The surface this antibody covered on its target, a bacterial glutaredoxin, was mostly loops, bordered by helices. On one side were a cysteine, a proline and a tryptophan. Across the middle ran a loop carrying two arginines, a threonine and a valine, with hydrophobic helix residues beside it.

The target sequence: MNHIEIYSTNQCPWCNRAKSLLQAKGLDYEEIDVSSDQARLVEMVERSGRRTVPQIFIDDIAIGGFNELSKLDLSEIKAKKSANDTHY

The starting antibody Fv, heavy and light chains: VH: EVQLVESGGGLVQPGGSLRLSCAASGFTLSYDAIHWVRQAPGKGLEWVASIATGGGSTSYADSVKGRFTISADTSKNTAYLQMNSLRAEDTAVYYCARTNVDDDEIVLQTPGALGYWGQGTLVTVSS VL: DIQMTQSPSSLSASVGDRVTITCRASQSISNWLAWYQQKPGKAPKLLIYSADNLQSGVPSRFSGSRSGTDFTLTISSLQPEDFATYYCQQDDSSPLTFGQGTKVEIK

Folding the sequences together gives this model.
């Protein structure tokens, strides 16, 4: 199972478009809201090298933002719920 | 194409006020960061102020805190620098600049590399 | 405040020369350093961001590198249009600060 992460804020149209694209493909993802969580913002910056949202990761590989996600062939991605196998 | 056009510069006496404008085109200001950087004649670059319009945060150089106010009007796609209590040492060309950012991103913080610059507007503070 | 110490303040070079300009940060700034080129009467132009990323449209003869708090801009083969003043800038934190500039002049 692939693990998809998206760093986002609530007031981000491109974040919403990325989430909608994933939802339309039936792909689960972990949303990491950086609006009020400085530690997760620092984490995003360290992993992506960028201080902007959205930042999308598939299996710890930086995809980039919405434009990059929209160009991927997501039909080969298999993600549902968390990528953590110990999920309730 | 991204364009930034400054206006509002001119000659002003010490203690006076001036408002600079930075008209943006080729992008929507709502989710960006805009910066003012000044250059005194024959001198280097000095950062003045920044605003991240998506988050509403502002920051200022110590030399201008309390005197200058950066703002943005997203309905006009324009940023402003209100300069009050002007001093001779404020004499400079004032550039507005946009953070280096892709068009599908939201800027969250005011620190950033300055990818796009206007042509500058001259402010002269002299008796 | 983070001080950016840029050297040299000026240099003379010939077309075709390899030119190296250095910038030292007074504290760690990670990779958050940018390089700008400015020609007389013009606005600065971004060359390099995040220490070593070439801005779109900038010729590949420009490159950036980092070693700790020391940053280097290199022009591998100087061209006539490269005679200008160069600035480094840290963008790790506010206040954003620039180096003093390096004027590259024709020999």
């Amino acid at each position: 199972m692939n693990h998809i992460e998206i760093y986002s804020t609530n007031q981000c149209p491109w974040c919403n478009r990325a989430k909608s694209l994933l939802q339309a493909k039936g792909l689960d993802y972990e949303e990491i809201d950086v609006s009020s969580d400085q530690a997760r913002l620092v984490e995003m910056v360290e992993r992506s090298g960028r201080r902007t949202v959205p930042q999308i990761f598939i299996d710890d590989i930086a995809i980039g933002g919405f434009n990059e996600l929209s160009k991927l062939d997501l039909s080969e991605i298999k993600a549902k719920k968390s990528a953590n196998d110990t999920h309730y | 194409e991204v364009q930034l056009v400054e206006s509002g510069g001119g000659l002003v006496q010490p203690g006076g006020s001036l408002r600079l404008s930075c008209a943006a085109s080729g992008f929507t200001l709502s989710y960006d960061a805009i910066h003012w950087v000044r250059q005194a004649p024959g001198k280097g670059l000095e950062w003045v102020a920044s605003i991240a319009t998506g988050g509403g945060s502002t920051s200022y150089a110590d030399s201008v805190k309390g005197r200058f106010t950066i703002s943005a009007d997203t309905s006009k796609n324009t940023a402003y620098l209100q300069m009050n209590s002007l001093r001779a040492e404020d004499t400079a060309v004032y550039y507005c600049a946009r953070t280096n950012v892709d068009d599908d991103e939201i800027v969250l913080q005011t620190p950033g590399a300055l990818g796009y610059w206007g042509q500058g507007t001259l402010v002269t503070v002299s008796s | 405040d983070i001080q950016m110490t840029q050297s040299p303040s000026s240099l003379s070079a010939s077309v075709g020369d390899r030119v190296t300009i250095t910038c030292r940060a007074s504290q760690s700034i990670s990779n958050w350093l940018a390089w700008y080129q400015q020609k007389p009467g013009k606005a600065p132009k971004l060359l390099i961001y995040s220490a070593d990323n070439l801005q779109s449209g900038v010729p590949s003869r420009f490159s950036g590198s980092r070693s700790g708090t020391d940053f280097t801009l290199t022009i591998s083969s100087l061209q006539p249009e490269d005679f200008a003043t160069y600035y480094c800038q840290q963008d790790d934190s506010s206040p954003l600060t620039f180096g003093q500039g390096t004027k590259v002049e024709i020999k």

Residues are numbered sequentially along each chain, not by an antibody convention. Every structure and every effect on binding described here came from computation, not experiment.

At the start, the heavy chain's third loop, CDR-H3, made most of the contacts, reaching from target Trp14 and Asn67 across Arg50, Thr52 and Val53 to Leu41. Heavy-chain Tyr31 rested on target Pro13, while light-chain Trp32 and Asp91 met target Arg51. Each variant added one mutation to the current lead, the best design up to that point, and was compared with it.

## Heavy-chain Val101Ala

The first variant, Val101Ala in CDR-H3, gave a large gain in predicted affinity. The valine had only grazed target Arg50 and Thr52, and the alanine grazed just Arg50. The new contacts appeared elsewhere: heavy-chain Leu108 packed against target Thr9, while heavy-chain Gln109 and the backbone of light-chain Asp92 hydrogen-bonded to target Arg51. Removing a branched side chain probably let the loop settle better. This variant became the current lead.

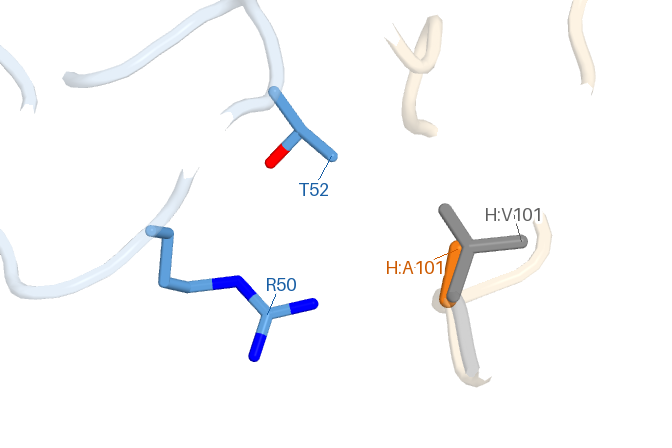
Heavy-chain Val101Ala beside target Arg50 and Thr52, with the old side chain gray, the new one orange and target residues blue. Throughout, dashed lines are the polar contacts of just the one model drawn; a bond that most other predictions lack is treated as absent in the text.

## Heavy-chain Glu105Asp

With Glu105Asp in CDR-H3, modelled binding moved sharply downward. The glutamate had formed a salt bridge with target Arg50 and had both packed against and hydrogen-bonded to Thr52. With aspartate, the complex could not be placed reliably. The charge was unchanged, so reach seems to have mattered: a side chain one carbon shorter may not serve both partners. The mutation was dropped.

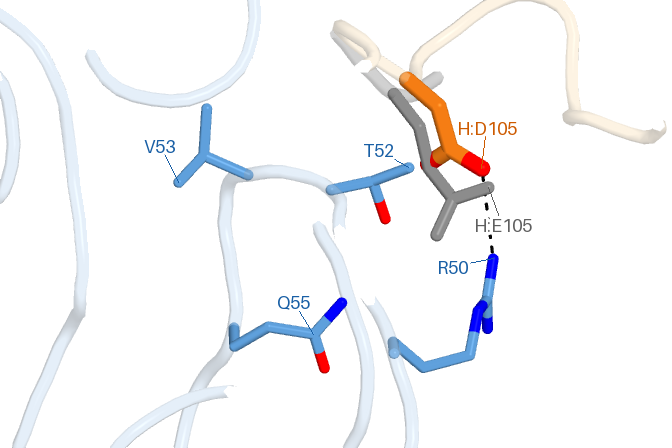
Heavy-chain Glu105Asp with target Arg50, Thr52, Val53 and Gln55.

## Heavy-chain Asp103Ser

Carrying Asp103Ser in CDR-H3, the antibody was predicted to be an inferior binder. The aspartate had merely brushed target Trp14 and Asn67, and the serine made a hydrogen bond to Trp14 through its backbone. But light-chain Trp32 lost its packing on target Val45, and light-chain Asp91 lost its salt bridge to target Arg51. A local gain apparently came with a costly shift across the interface, and the aspartate stayed.

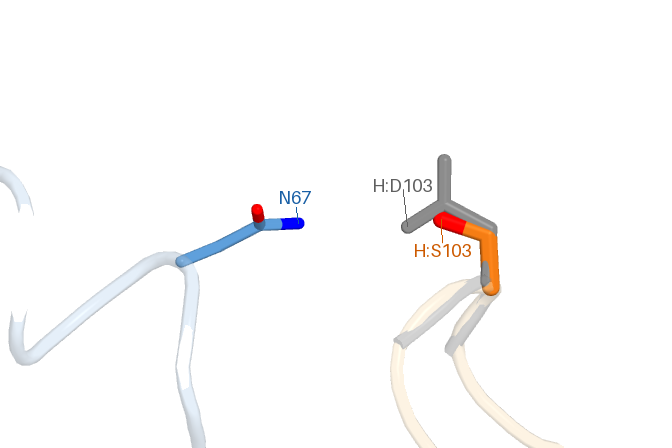
Heavy-chain Asp103Ser near target Asn67.

## Heavy-chain Asp102Trp

Next door in CDR-H3, Asp102Trp brought a loss of predicted affinity. The aspartate had sat close to target Glu68, a pairing of like charges. Tryptophan removed that pairing but made only glancing contact with target Arg50 and Glu68. These contacts do not explain the loss, though the large ring evidently found little to pack against. The current lead was unchanged.

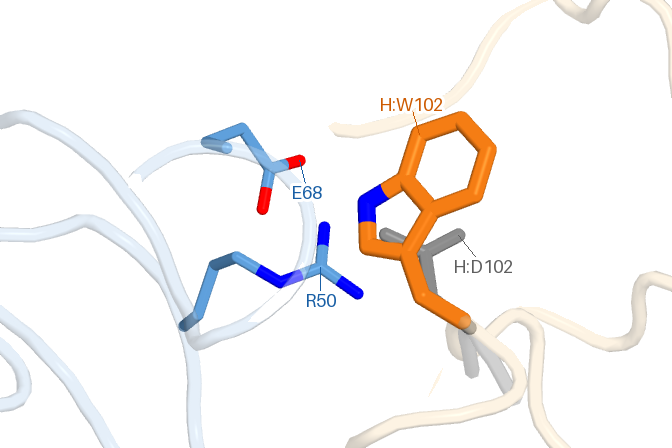
Heavy-chain Asp102Trp with target Arg50 and Glu68.

## Light-chain Trp32Asp

After Trp32Asp in CDR-L1, computed binding fell steeply. The tryptophan had lain against target Val45, Gly49 and Arg51, and without it no dependable binding arrangement emerged. An acid might seem a natural partner for an arginine, but aspartate has none of the broad, flat surface that can cover a valine and an exposed stretch of backbone. That surface was probably what counted, and the tryptophan was retained.

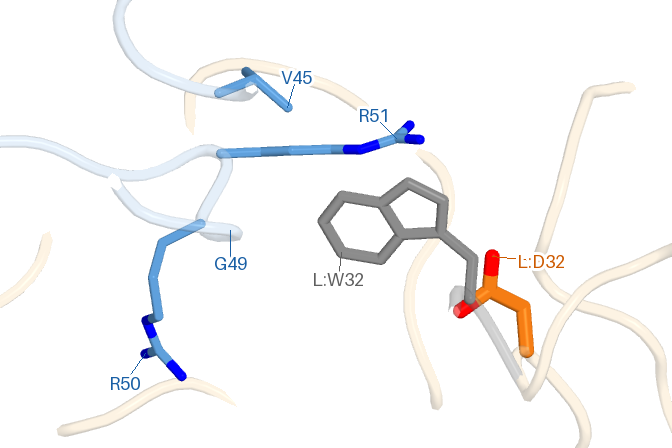
Light-chain Trp32Asp with target Val45, Gly49, Arg50 and Arg51.

## Heavy-chain Ile106Gln

With Ile106Gln installed in CDR-H3, the model predicted a weaker binder. The isoleucine had packed on target Cys12 and shared a backbone-to-backbone hydrogen bond with Val53. Glutamine kept that bond, packed on Val53 and hydrogen-bonded to target Thr9. However, the Cys12 contact disappeared, as did the packing of heavy-chain Leu108 on Thr9. The new polar bond apparently did not repay the lost nonpolar contact, so isoleucine remained.

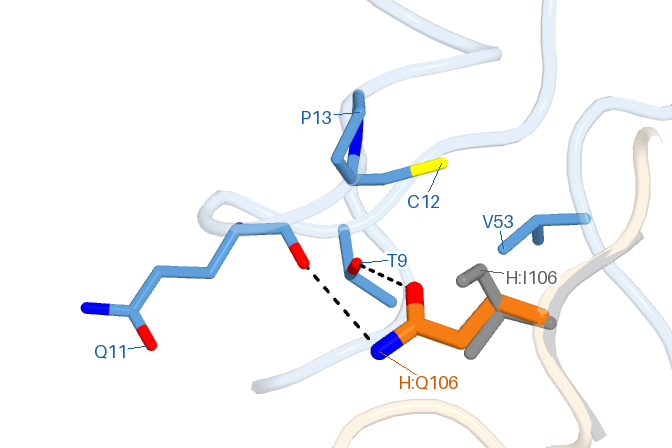
Heavy-chain Ile106Gln among target Thr9, Gln11, Cys12, Pro13 and Val53.

## Heavy-chain Asp104Phe

The variant Asp104Phe, also in CDR-H3, lowered predicted affinity. The aspartate had packed against target Trp14 and Asn67 and hydrogen-bonded to both the side chain and backbone of Asn67, although it lay near the like charge of Glu68. Phenylalanine packed on Trp14, Phe66 and Asn67 but made no hydrogen bonds. Despite its aromatic neighbours, a bulky ring may have fitted poorly against the polar groups here. It was not adopted.

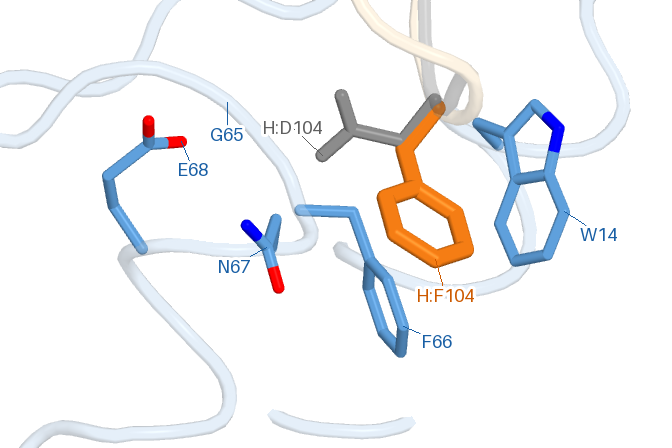
Heavy-chain Asp104Phe with target Trp14, Gly65, Phe66, Asn67 and Glu68.

## Heavy-chain Ala101Tyr

Back at position 101 of CDR-H3, Ala101Tyr moved modelled binding downward. Where alanine had hardly met target Arg50, tyrosine packed against both Arg50 and Thr52. Meanwhile, light-chain Asp91 lost its salt bridge to target Arg51. Alanine had now outperformed both valine and tyrosine, suggesting that bulk here interferes with the fit around the arginine loop. The alanine was kept.

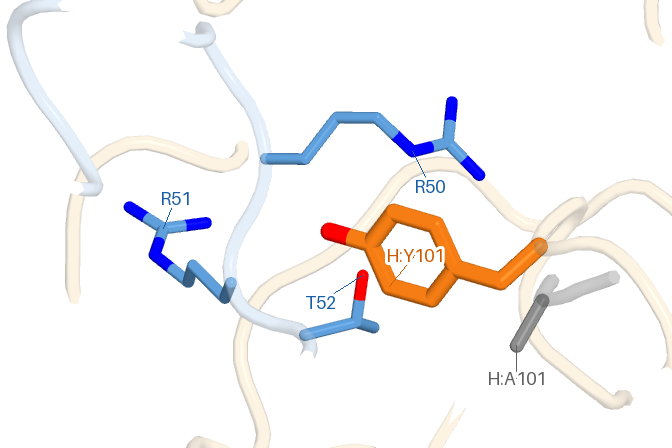
Heavy-chain Ala101Tyr with target Arg50, Arg51 and Thr52.

## Heavy-chain Tyr31Val

With Tyr31Val in CDR-H1, the antibody was expected to bind less well. The tyrosine had packed on target Pro13, a common pairing of an aromatic face with a proline ring. Valine, presumably too short, kept no consistent contact with the target. The backbone hydrogen bond from light-chain Asp92 to target Arg51 also went, and the current lead stood.

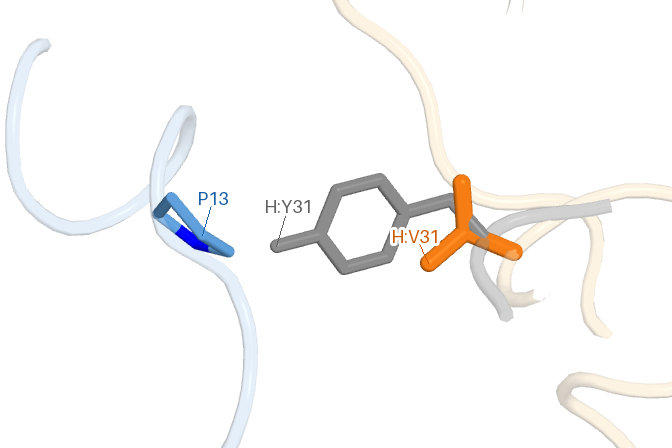
Heavy-chain Tyr31Val beside target Pro13.

## Light-chain Trp32Pro

In CDR-L1, Trp32Pro caused a large loss of predicted affinity. In place of the tryptophan's packing on target Val45, Gly49 and Arg51, there was again no trustworthy model of the complex. Proline may have distorted the loop, but the simpler inference covers aspartate too: neither small residue could replace the indole ring. The mutation was discarded.

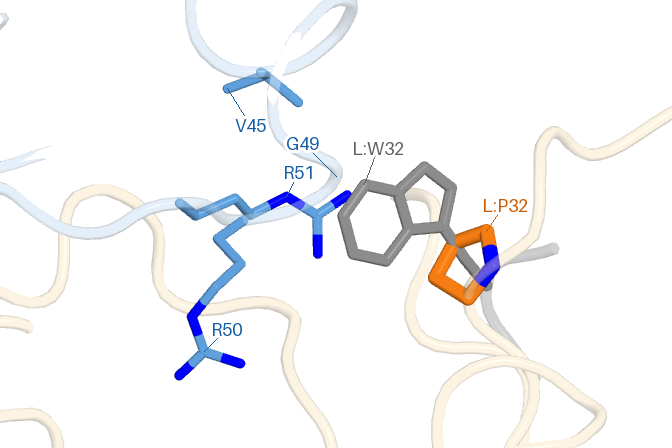
Light-chain Trp32Pro, laid onto the earlier design's pose, with target Val45, Gly49, Arg50 and Arg51.

## Heavy-chain Gly54His

After Gly54His in CDR-H2, computed binding moved upward. The glycine had made no lasting contact with the target. Histidine packed on target Thr9 and hydrogen-bonded to the backbone of Asn10, while heavy-chain Leu108 gave up its own contact with Thr9. A ring that can both pack and hydrogen-bond seems well suited to this polar loop. The variant became the current lead, carrying Ala101 and His54.

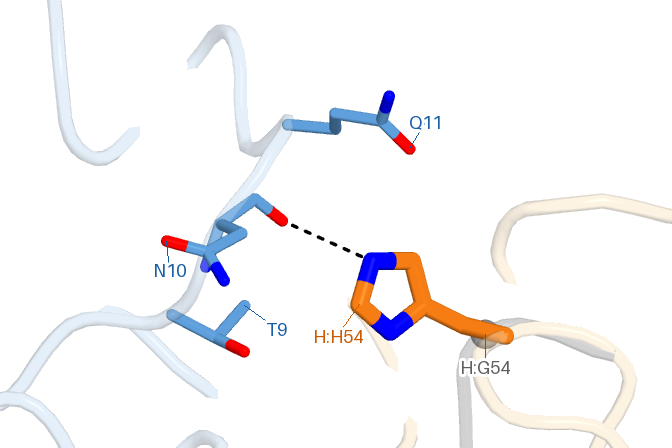
Heavy-chain Gly54His with target Thr9, Asn10 and Gln11.

## Heavy-chain Glu105Val

With Glu105Val in CDR-H3, the prediction was a far inferior binder. Valine could supply neither the glutamate's salt bridge to target Arg50 nor its hydrogen bond to Thr52, and the model found no convincing placement for the antibody. Taken with the aspartate variant, this suggested that the position needed length as well as an acidic tip. Glutamate stayed.

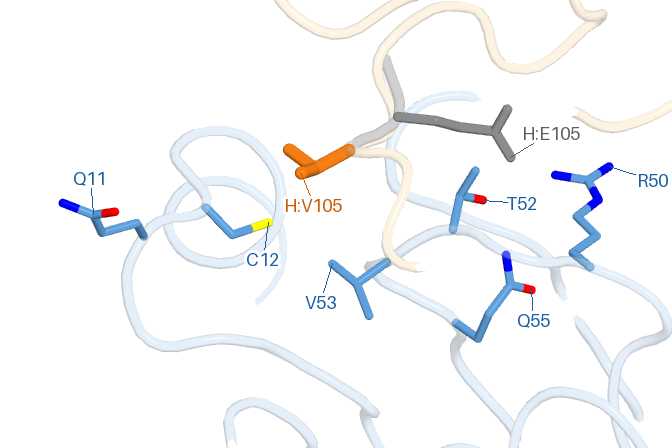
Heavy-chain Glu105Val with target Gln11, Cys12, Arg50, Thr52, Val53 and Gln55.

## Heavy-chain Gly55Met

The CDR-H2 variant Gly55Met yielded a gain in predicted affinity. This glycine had also lacked a stable contact, whereas methionine reached target Ser35 and packed against it. Heavy-chain Leu108 regained its packing on target Thr9 as well. The long, flexible side chain probably extended the covered surface without crowding its neighbours. Met55 joined Ala101 and His54 in the current lead.

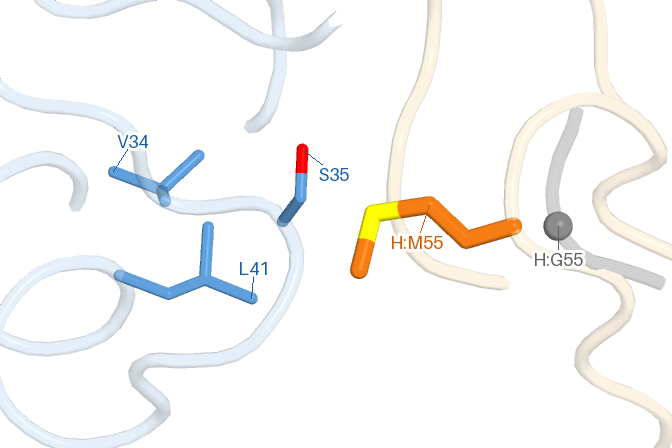
Heavy-chain Gly55Met with target Val34, Ser35 and Leu41.

## Heavy-chain Leu108Val

With Leu108Val in CDR-H3, modelled binding moved neither up nor down to any clear degree. The leucine had packed on target Thr9 and Val53 and made a backbone-to-backbone hydrogen bond with Arg51. Valine lost only the Thr9 contact. That contact appeared dispensable here, perhaps because heavy-chain His54 was also beside Thr9. With nothing gained, leucine was retained.

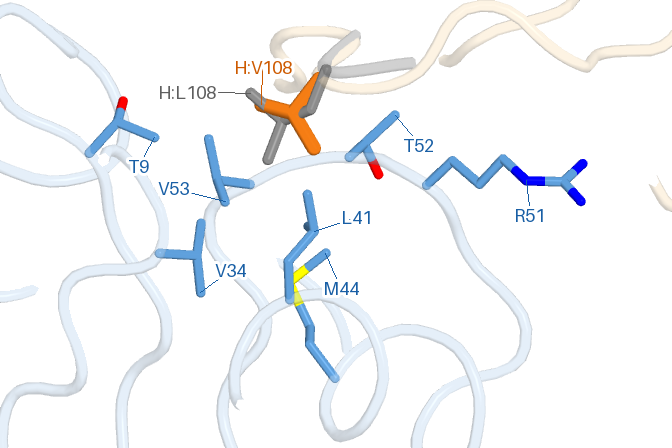
Heavy-chain Leu108Val among target Thr9, Val34, Leu41, Met44, Arg51, Thr52 and Val53.

## Heavy-chain Val107Ala

Carrying Val107Ala in CDR-H3, the antibody was predicted to be a much poorer binder. The valine had packed on target Thr52, while alanine only skimmed Arg51 and Thr52. The salt bridge between light-chain Asp91 and target Arg51 was lost too. The same trimming that had helped at position 101 here removed real packing, which may have held the antibody in register with the arginine loop. Valine remained.

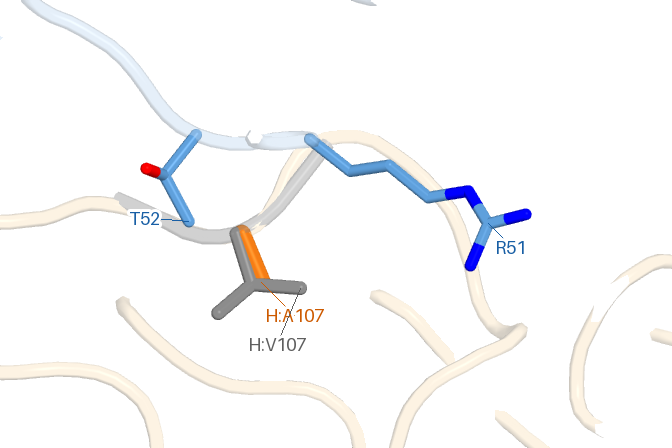
Heavy-chain Val107Ala with target Arg51 and Thr52.

## Heavy-chain Asp104Gly

In CDR-H3, Asp104Gly left predicted affinity about level. The aspartate's packing and hydrogen bonds gave way to faint contacts with target Trp14, Val53, Pro54, Phe66 and Asn67. However, the like-charge pairing with target Glu68 vanished, and the backbone of heavy-chain Asp103 picked up a hydrogen bond to Asn67. These changes may have cancelled out. Since glycine was tolerated, phenylalanine's trouble was more likely its bulk than the missing aspartate. The current lead was kept.

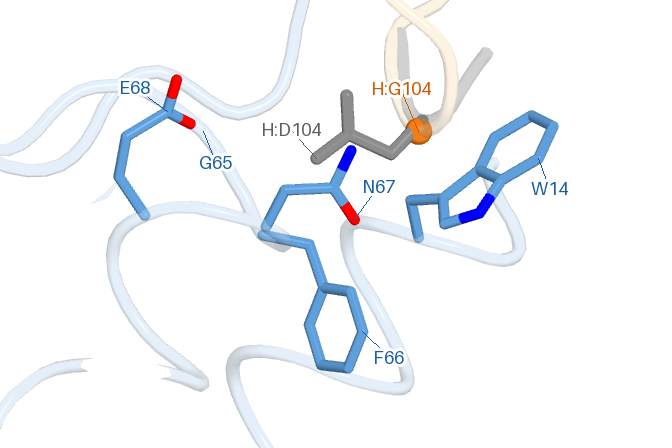
Heavy-chain Asp104Gly with target Trp14, Gly65, Phe66, Asn67 and Glu68.

## The final design and what the target asks for

The best design overall carried three heavy-chain mutations, Gly54His, Gly55Met and Val101Ala. Its interface was modelled with confidence, and its predicted binding was far better than at the start.

The final sequences: VH: EVQLVESGGGLVQPGGSLRLSCAASGFTLSYDAIHWVRQAPGKGLEWVASIATHMGSTSYADSVKGRFTISADTSKNTAYLQMNSLRAEDTAVYYCARTNADDDEIVLQTPGALGYWGQGTLVTVSS VL: DIQMTQSPSSLSASVGDRVTITCRASQSISNWLAWYQQKPGKAPKLLIYSADNLQSGVPSRFSGSRSGTDFTLTISSLQPEDFATYYCQQDDSSPLTFGQGTKVEIK

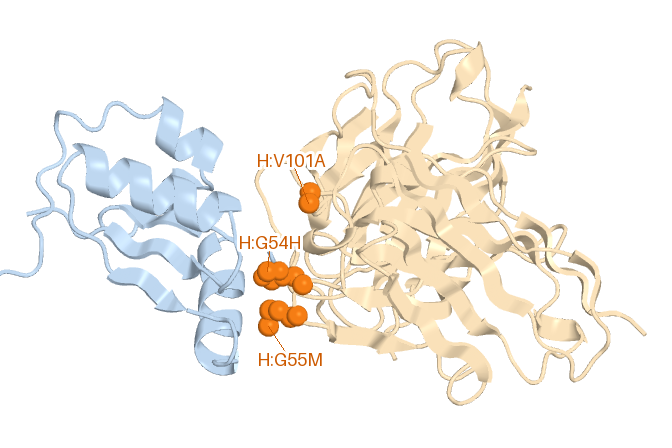
The whole final complex, with the target pale blue, the binder pale orange and the side chains that differ from the start as orange spheres.

Above all, the predictions favored a close fit to the target's loop from Gly49 to Val53. That meant a long acidic side chain at heavy-chain 105 for target Arg50 and Thr52, valine at heavy-chain 107 against Thr52, and a broad aromatic ring at light-chain 32 over Val45, Gly49 and Arg51. Light-chain Asp91 was never mutated, but each variant recorded as losing its salt bridge to Arg51 in an otherwise placed complex had weaker predicted binding.

Around that core, the predictions favored a nonpolar heavy-chain 106 against target Cys12, an aromatic heavy-chain 31 on Pro13, and a small heavy-chain 101. CDR-H2 offered room to grow, with histidine at 54 reaching target Thr9 and Asn10, and methionine at 55 reaching Ser35. Heavy-chain 108 accepted leucine or valine, and heavy-chain 104 accepted aspartate or glycine.

The predictions argued against shortening the core side chains, against serine in place of heavy-chain Asp103, and against large aromatics at heavy-chain 101, 102 or 104, even where these added packing or removed a like charge.